# Antibody Fv design against Phycisphaerae acylphosphatase

The target was an acylphosphatase from Phycisphaerae.

Target sequence: MSSGKVRRSTSFHGRVQGVGFRATVQSIARMHRVSGWVRNEADGSVRCIAEGIGTDLDAFHDAILVRMDAFVTSYRSSESEASDEYRAFVIRD

Starting Fv, numbered sequentially along each chain: VH: EVQLVESGGGLVQPGGSLRLSCAASGFTSSNYVDHWVRQAPGKGLEWVGALLPFGTTYYNSNLKSRFTISRDTSKNTVYLQMNSLRAEDTAVYYCARFDLLGPSGGAGYWGQGTLVTVSS VL: DIQMTQSPSSLSASVGDRVTITCRASESVGIYLSWYQQKPGKAPKLLIYNADNLESGVPSRFSGSGSGTDFTLTISSLQPEDFATYYCKQSFKFPLTFGQGTKVEIK

Predicted starting complex, target first:
Amino acid sequence: MSSGKVRRSTSFHGRVQGVGFRATVQSIARMHRVSGWVRNEADGSVRCIAEGIGTDLDAFHDAILVRMDAFVTSYRSSESEASDEYRAFVIRD
Amino acid sequence: EVQLVESGGGLVQPGGSLRLSCAASGFTSSNYVDHWVRQAPGKGLEWVGALLPFGTTYYNSNLKSRFTISRDTSKNTVYLQMNSLRAEDTAVYYCARFDLLGPSGGAGYWGQGTLVTVSS
Amino acid sequence: DIQMTQSPSSLSASVGDRVTITCRASESVGIYLSWYQQKPGKAPKLLIYNADNLESGVPSRFSGSGSGTDFTLTISSLQPEDFATYYCKQSFKFPLTFGQGTKVEIK
């Protein structure tokens, strides 16, 4: 049986680079049971990979949207099986 | 072309339950926050609660034990489940969508409302 | 919860008057303040978002100002279609809260 964890890949769009977005996501992640990473993308978006129990992921993502309300104009998410490869939540380059 | 349509209002006795529906159409994004707002006859607007894009809910402090907001994304429909209804819950109930996010956070869409009357 | 207090609760005015309505928050809401117009029997209509941004299709005689705790809606020259009730709402933090409303009546 799997751990019951889900992997969620989210791309955030808007004025999301150069505004402390990744640091904010990492700070929020410390208050939720999630692991993975957040990275700036060449197209100006921010990509977030997070793994955790579905309800923990929901709360994590909603907290990002609430905290970054002034900056995010849209997002896209997809889910897949968790890889269980992440031990923490980190910023990537 | 975007539209929100409430349904499910009606007459209900005190202590009863009622589920309101809000059907959404014409929206192309999932970044809206779904709200319920009510207005008692002759009174002001009162925020009931919200359902955030990933499913987190918030409620008016006085209502949270009796009211539940949920969503069926396959039907583009948001629900308000109201339990233990009281005469004070008599109101027109509006569903609304506000952009939570960024500079477009003021794009408010409202339904026409559905009347709930709680009376013996 | 953040309390939103509007002043005045009602006012009477003539066509052409400059009308000013204030909204005071019990704690800072930044710029996350919206203004709505509501006519009898109708759903509210968004006028102003993020304190001073005019919603598309809203006449330029409407303007908003303020940040933090003190906000103002101004109608520079009142028109017959502007007799309505006006509400402010903060969207800075949950639970969201409306002001009690300001009814603008024809004199």

All structures and binding outcomes here are computed predictions, not assay results.

## 1. VL S91R

VL S91, in CDR-L3, had no stable contact with the target. With S91R, the binder was predicted to bind about as tightly as the starting design, which remained the template. The arginine formed a salt bridge with target D69, but VH F54 lost contact with target S77, and the changes may have cancelled.

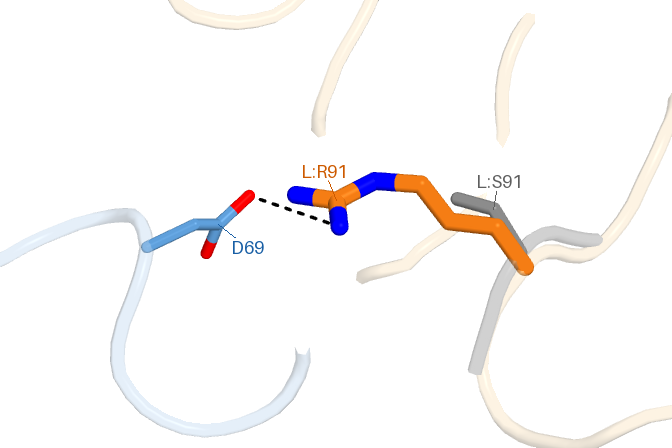
VL S91R near target D69, with the old side chain gray, the new one orange and target residues blue. Only one of the repeated predictions is pictured each time, with dashes for its possible hydrogen bonds; the discussion ignores those that don't recur across predictions.

## 2. VH L100F

VH L100, in CDR-H3, lay against target L65 and D69. Versus the template, the L100F variant was predicted to be the weaker binder and was dropped. Phenylalanine kept only L65, while VH F54 lost target S77 and VH L101 lost target Y75. The rigid ring probably fitted less well and shifted its neighbours.

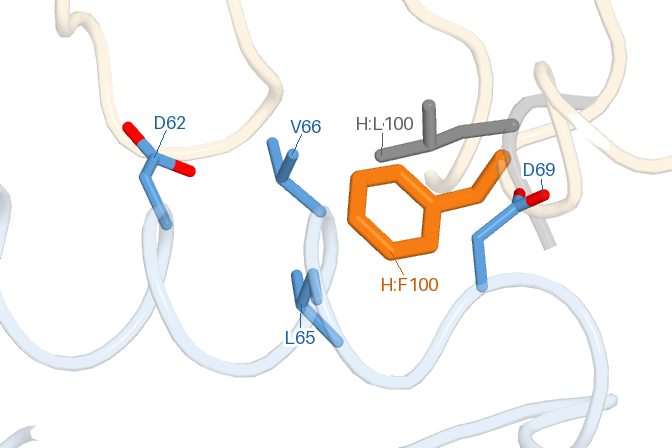
VH L100F with target D62, L65, V66 and D69.

## 3. VH L52F/VL Y32M

VH L52, in CDR-H2, rested on target D62, and VL Y32, in CDR-L1, grazed target D69 and A70. The L52F/Y32M variant was modelled as a far worse binder than the template and was discarded. It could not be placed reliably on the target. Crowding at D62 was one possible cause, but the two substitutions were not separated.

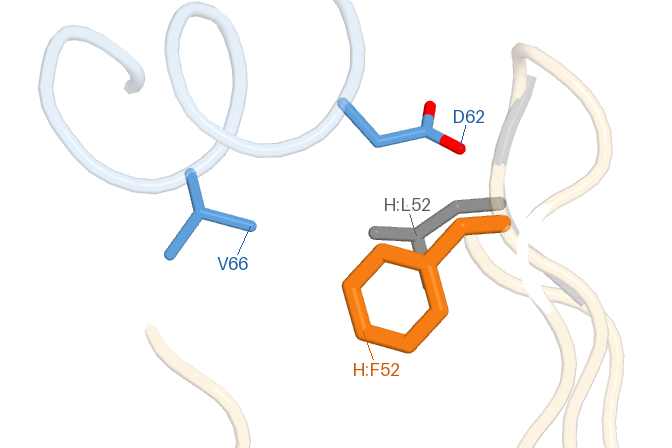
VH L52F with target D62 and V66.

## 4. VH Y58V

VH Y58, in CDR-H2, made no lasting target contact. The Y58V mutant was expected to bind much as the template did and was not kept. Valine also stayed clear of the target, which likely explained the tolerance, although VH F54 lost target S77.

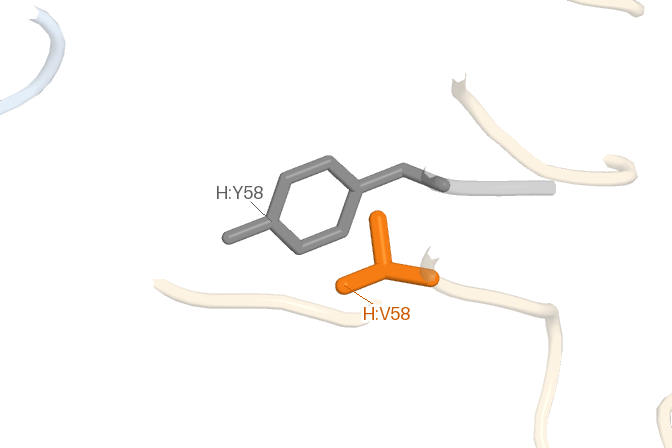
VH Y58V, with no target residue close enough to draw.

## 5. VH P53G/F54L

In CDR-H2, VH P53 touched target L65. VH F54 nestled among the target's helix residues D58, H61, D62 and L65 and strand residues R8, Y75 and S77, and its backbone hydrogen-bonded to D62. The P53G/F54L pair sharply reduced predicted affinity and was dropped. No dependable binding pose emerged. Glycine may have loosened the loop, leucine may have underfilled the pocket, or both.

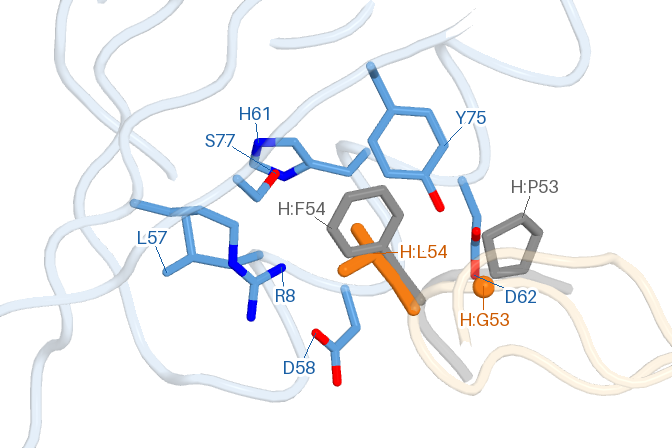
VH P53G/F54L with target R8, D58, H61, D62, Y75 and S77.

## 6. VH P103K

VH P103, in CDR-H3, had no persistent contact with the target. Predicted affinity for the P103K variant went up, and it became the template. The lysine only brushed target D69, and VH L101 lost target Y75, so direct contacts did not explain the gain. A positive charge near the acidic D69 may have helped, as may freeing the loop from proline's constraint.

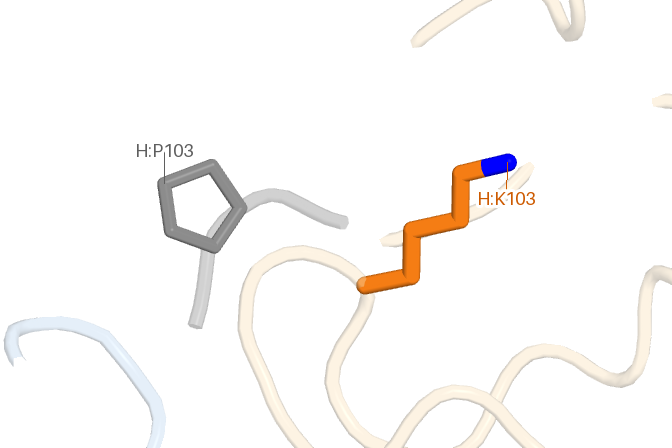
VH P103K, with no target residue within drawing range.

## 7. VH L52F/T56D

VH L52 and T56, both in CDR-H2, pressed against target D62, and T56 hydrogen-bonded to it through both backbone and side chain. With L52F/T56D, the binder appeared in the model to bind far less tightly, so the P103K template stayed. The pose was uncertain. Either added bulk or a negative charge beside D62 could have been responsible.

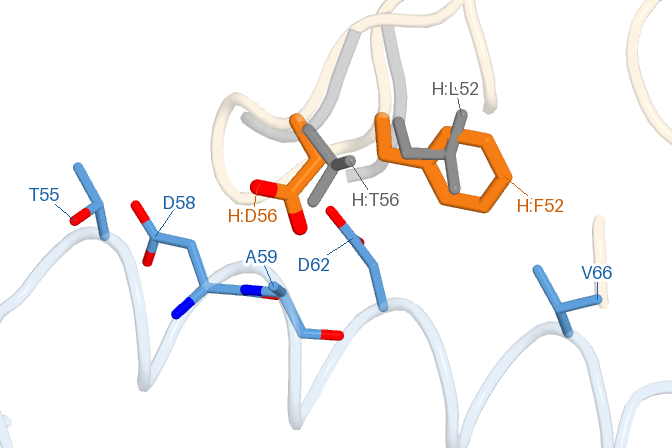
VH L52F/T56D with target D58, A59, D62 and V66.

## 8. VH L52S

This variant changed only VH L52, the leucine resting on target D62. Against the template, L52S was computed to be much the weaker binder and was discarded, with no reliable pose found. Since this substitution acted alone, leucine seemed to matter more than its modest contact implied, perhaps by filling space and supporting CDR-H2.

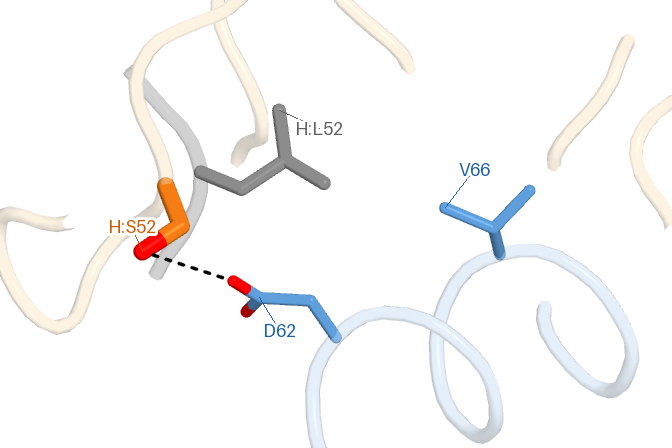
VH L52S with target D62 and V66.

## 9. VH L52N/L100E

In the template, VH L52 touched target D62, and VH L100 lay on target L65 and V66. The L52N/L100E variant was predicted to be a far worse binder and was not kept. Its placement on the target was unresolved. Both substitutions traded leucine for a polar group, and glutamate probably suited neither the hydrophobic patch nor nearby target D69, though their separate effects were unknown.

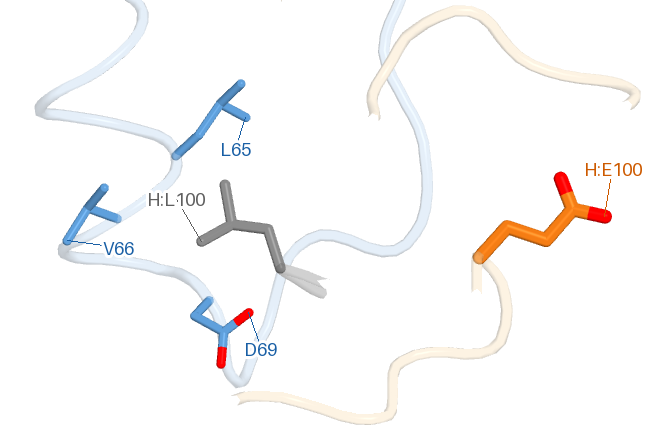
VH L100E with target L65, V66 and D69.

## 10. VH F54M/L101R

VH F54 occupied the pocket between the target's helix and strands, while VH L101, in CDR-H3, now touched target T73. The F54M/L101R mutant was expected to bind far less avidly than the template and was dropped. Methionine retained target D58, H61 and D62, including the backbone hydrogen bond, but lost R8, L65, Y75 and S77. Arginine still touched T73, and VH G102 gained a backbone hydrogen bond with target V72. The partly emptied pocket was a likely contributor.

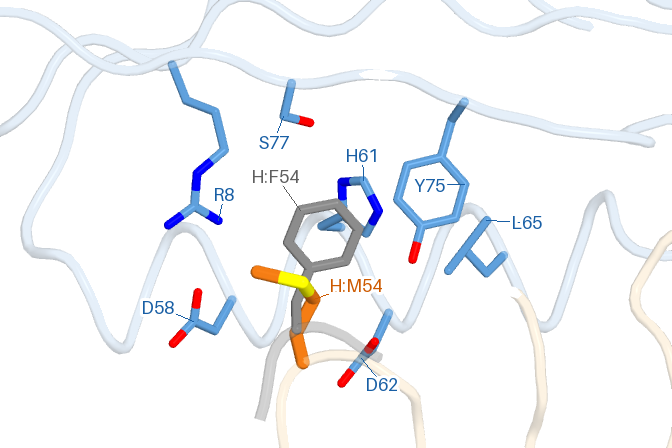
VH F54M with target R8, D58, H61, D62, L65, Y75 and S77.

## 11. VH S30L/N31S

In CDR-H1, the VH S30 backbone hydrogen-bonded to target Y75, and VH N31 to the backbone of target T73. The S30L/N31S pair was roughly neutral for predicted affinity, and the template was unchanged. Leucine preserved the Y75 bond, presumably because it needed only the backbone. Serine lost the T73 bond and just skimmed Y75, suggesting that the lost bond was dispensable.

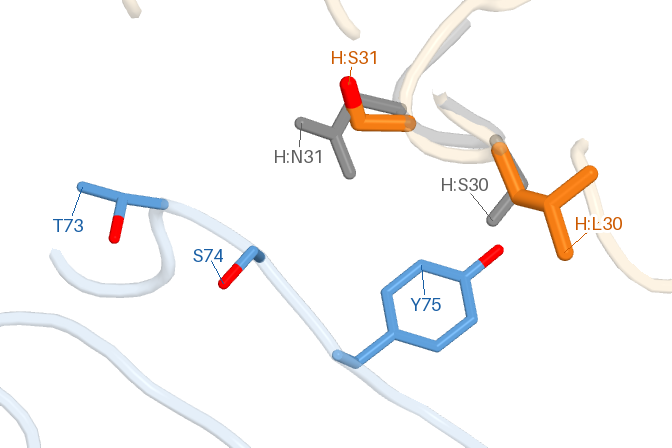
VH S30L/N31S with target T73, S74 and Y75.

## 12. VH T56D

VH T56 sat against target D62, bonding to it through backbone and hydroxyl. Predicted affinity for the T56D variant fell steeply, and it was discarded. Aspartate kept the packing and backbone bond, but replaced the hydroxyl's bond with a negative charge close to D62. Repulsion and the missing donor probably explained the loss, and this substitution could alone have accounted for the outcome of variant 7.

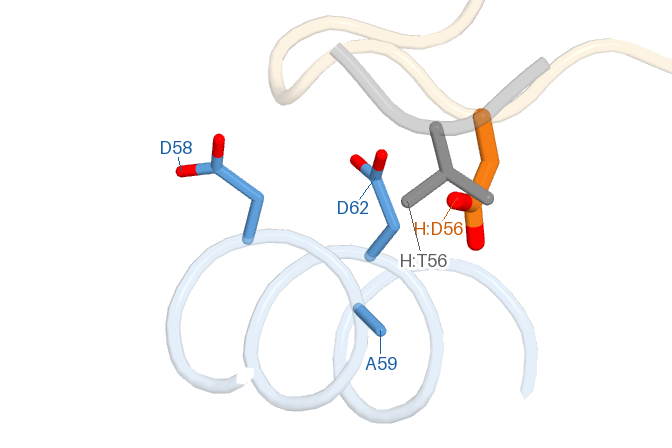
VH T56D with target D58, A59 and D62.

## 13. VH F54V/G102R

VH F54 filled the target pocket, and VH G102, in CDR-H3, made a backbone-to-backbone hydrogen bond with target D69. With F54V/G102R, the binder was modelled as binding far less tightly, and the template stayed. No trustworthy pose was obtained. Valine was probably too short for the pocket, and arginine may have disturbed a loop shape that relied on glycine.

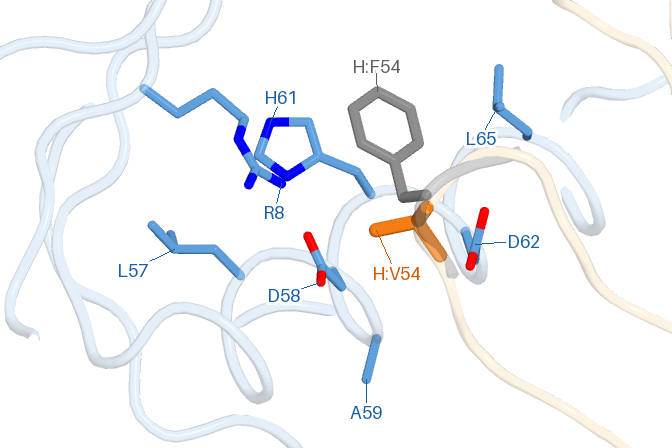
VH F54V with target R8, D58, H61, D62 and L65.

## 14. VH F54M

Here the only change was to VH F54, whose ring spanned the target's helix and strands. Versus the template, F54M was predicted to be the weaker binder and was dropped. Methionine again held only target D58, H61 and D62. VH N31 lost its bond to target T73, while VL Y32 gained contact with target A70. A flexible chain seemed unable to replace the broad ring. The loss was smaller than in variant 10, implying that VH L101R had added harm there.

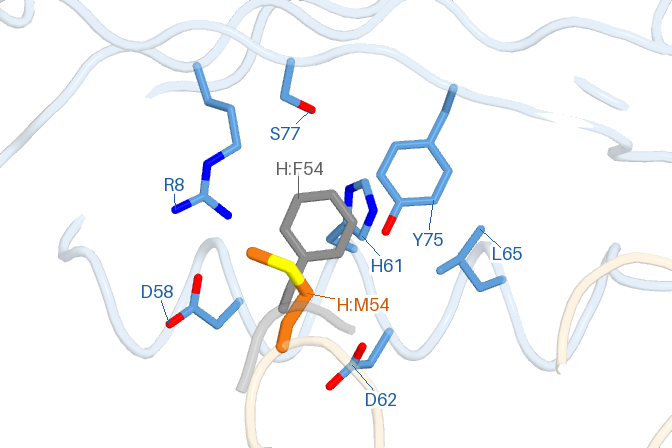
VH F54M with target R8, D58, H61, D62, L65, Y75 and S77.

## 15. VH G105P

VH G105, in CDR-H3, did not consistently touch the target. The G105P variant was computed to be about as good a binder as the template and was not adopted. Proline made no stable contact either, and the loop apparently tolerated its rigidity.

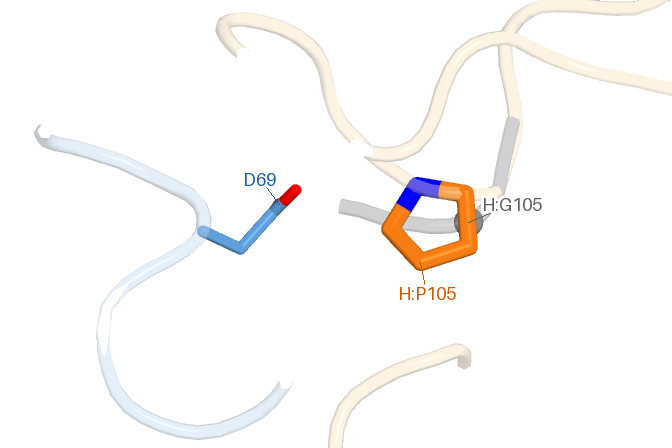
VH G105P with target D69.

## 16. VH F54Y/D99V

VH F54 sat in the pocket beside target S77, while VH D99, in CDR-H3, had no regular target contact. The F54Y/D99V mutant was expected to bind more avidly and became the template. Tyrosine kept all of phenylalanine's contacts and added a hydrogen bond to S77, while valine lightly touched target D69. VH P53, L100 and L101 gained contacts with target Y75, V72 and D69, respectively. The added hydroxyl and the removal of a negative charge near D69 could each have helped, but neither was tested alone.

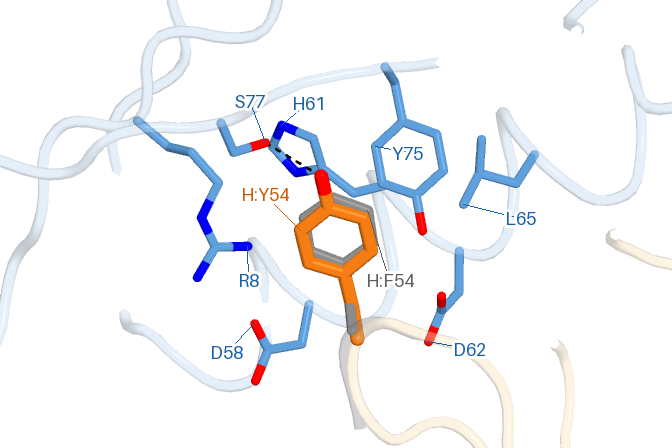
VH F54Y with target R8, D58, H61, D62, L65, Y75 and S77.

## Final design

The best design carried VH F54Y/D99V/P103K. It had a confidently modelled interface and was predicted to bind far better than the starting Fv.

Final sequence: VH: EVQLVESGGGLVQPGGSLRLSCAASGFTSSNYVDHWVRQAPGKGLEWVGALLPYGTTYYNSNLKSRFTISRDTSKNTVYLQMNSLRAEDTAVYYCARFVLLGKSGGAGYWGQGTLVTVSS VL: DIQMTQSPSSLSASVGDRVTITCRASESVGIYLSWYQQKPGKAPKLLIYNADNLESGVPSRFSGSGSGTDFTLTISSLQPEDFATYYCKQSFKFPLTFGQGTKVEIK

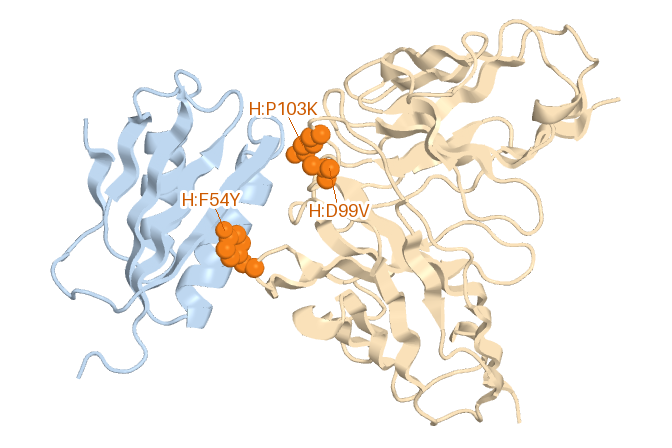
The final complex, with the target pale blue, the binder pale orange and side chains that differ from the start as orange spheres.

## What the predictions favored

CDR-H2 carried the core of the interface. The predictions favored an aromatic ring at VH 54, reaching from the target's helix to R8, Y75 and S77, with the best design's tyrosine also bonding to S77. Around target D62, they favored leucine at VH 52 and a neutral hydrogen-bond donor, threonine, at VH 56, alongside backbone bonds from VH 54 to 56.

In CDR-H3, they favored keeping leucines at VH 100 and 101, which together covered target L65, D69 and V72, and placing lysine at VH 103, which ended up against target D69 and A70. Less negative charge in this loop accompanied both gains, although a salt bridge to D69 from VL 91 brought no net benefit.

The changes to avoid were a non-aromatic residue at VH 54, an acid at VH 56, phenylalanine at VH 100 and probably arginine at VH 101. Every variant that replaced VH L52 also fared far worse. The substitutions tried at VH 30, 31, 58 and 105 made little predicted difference.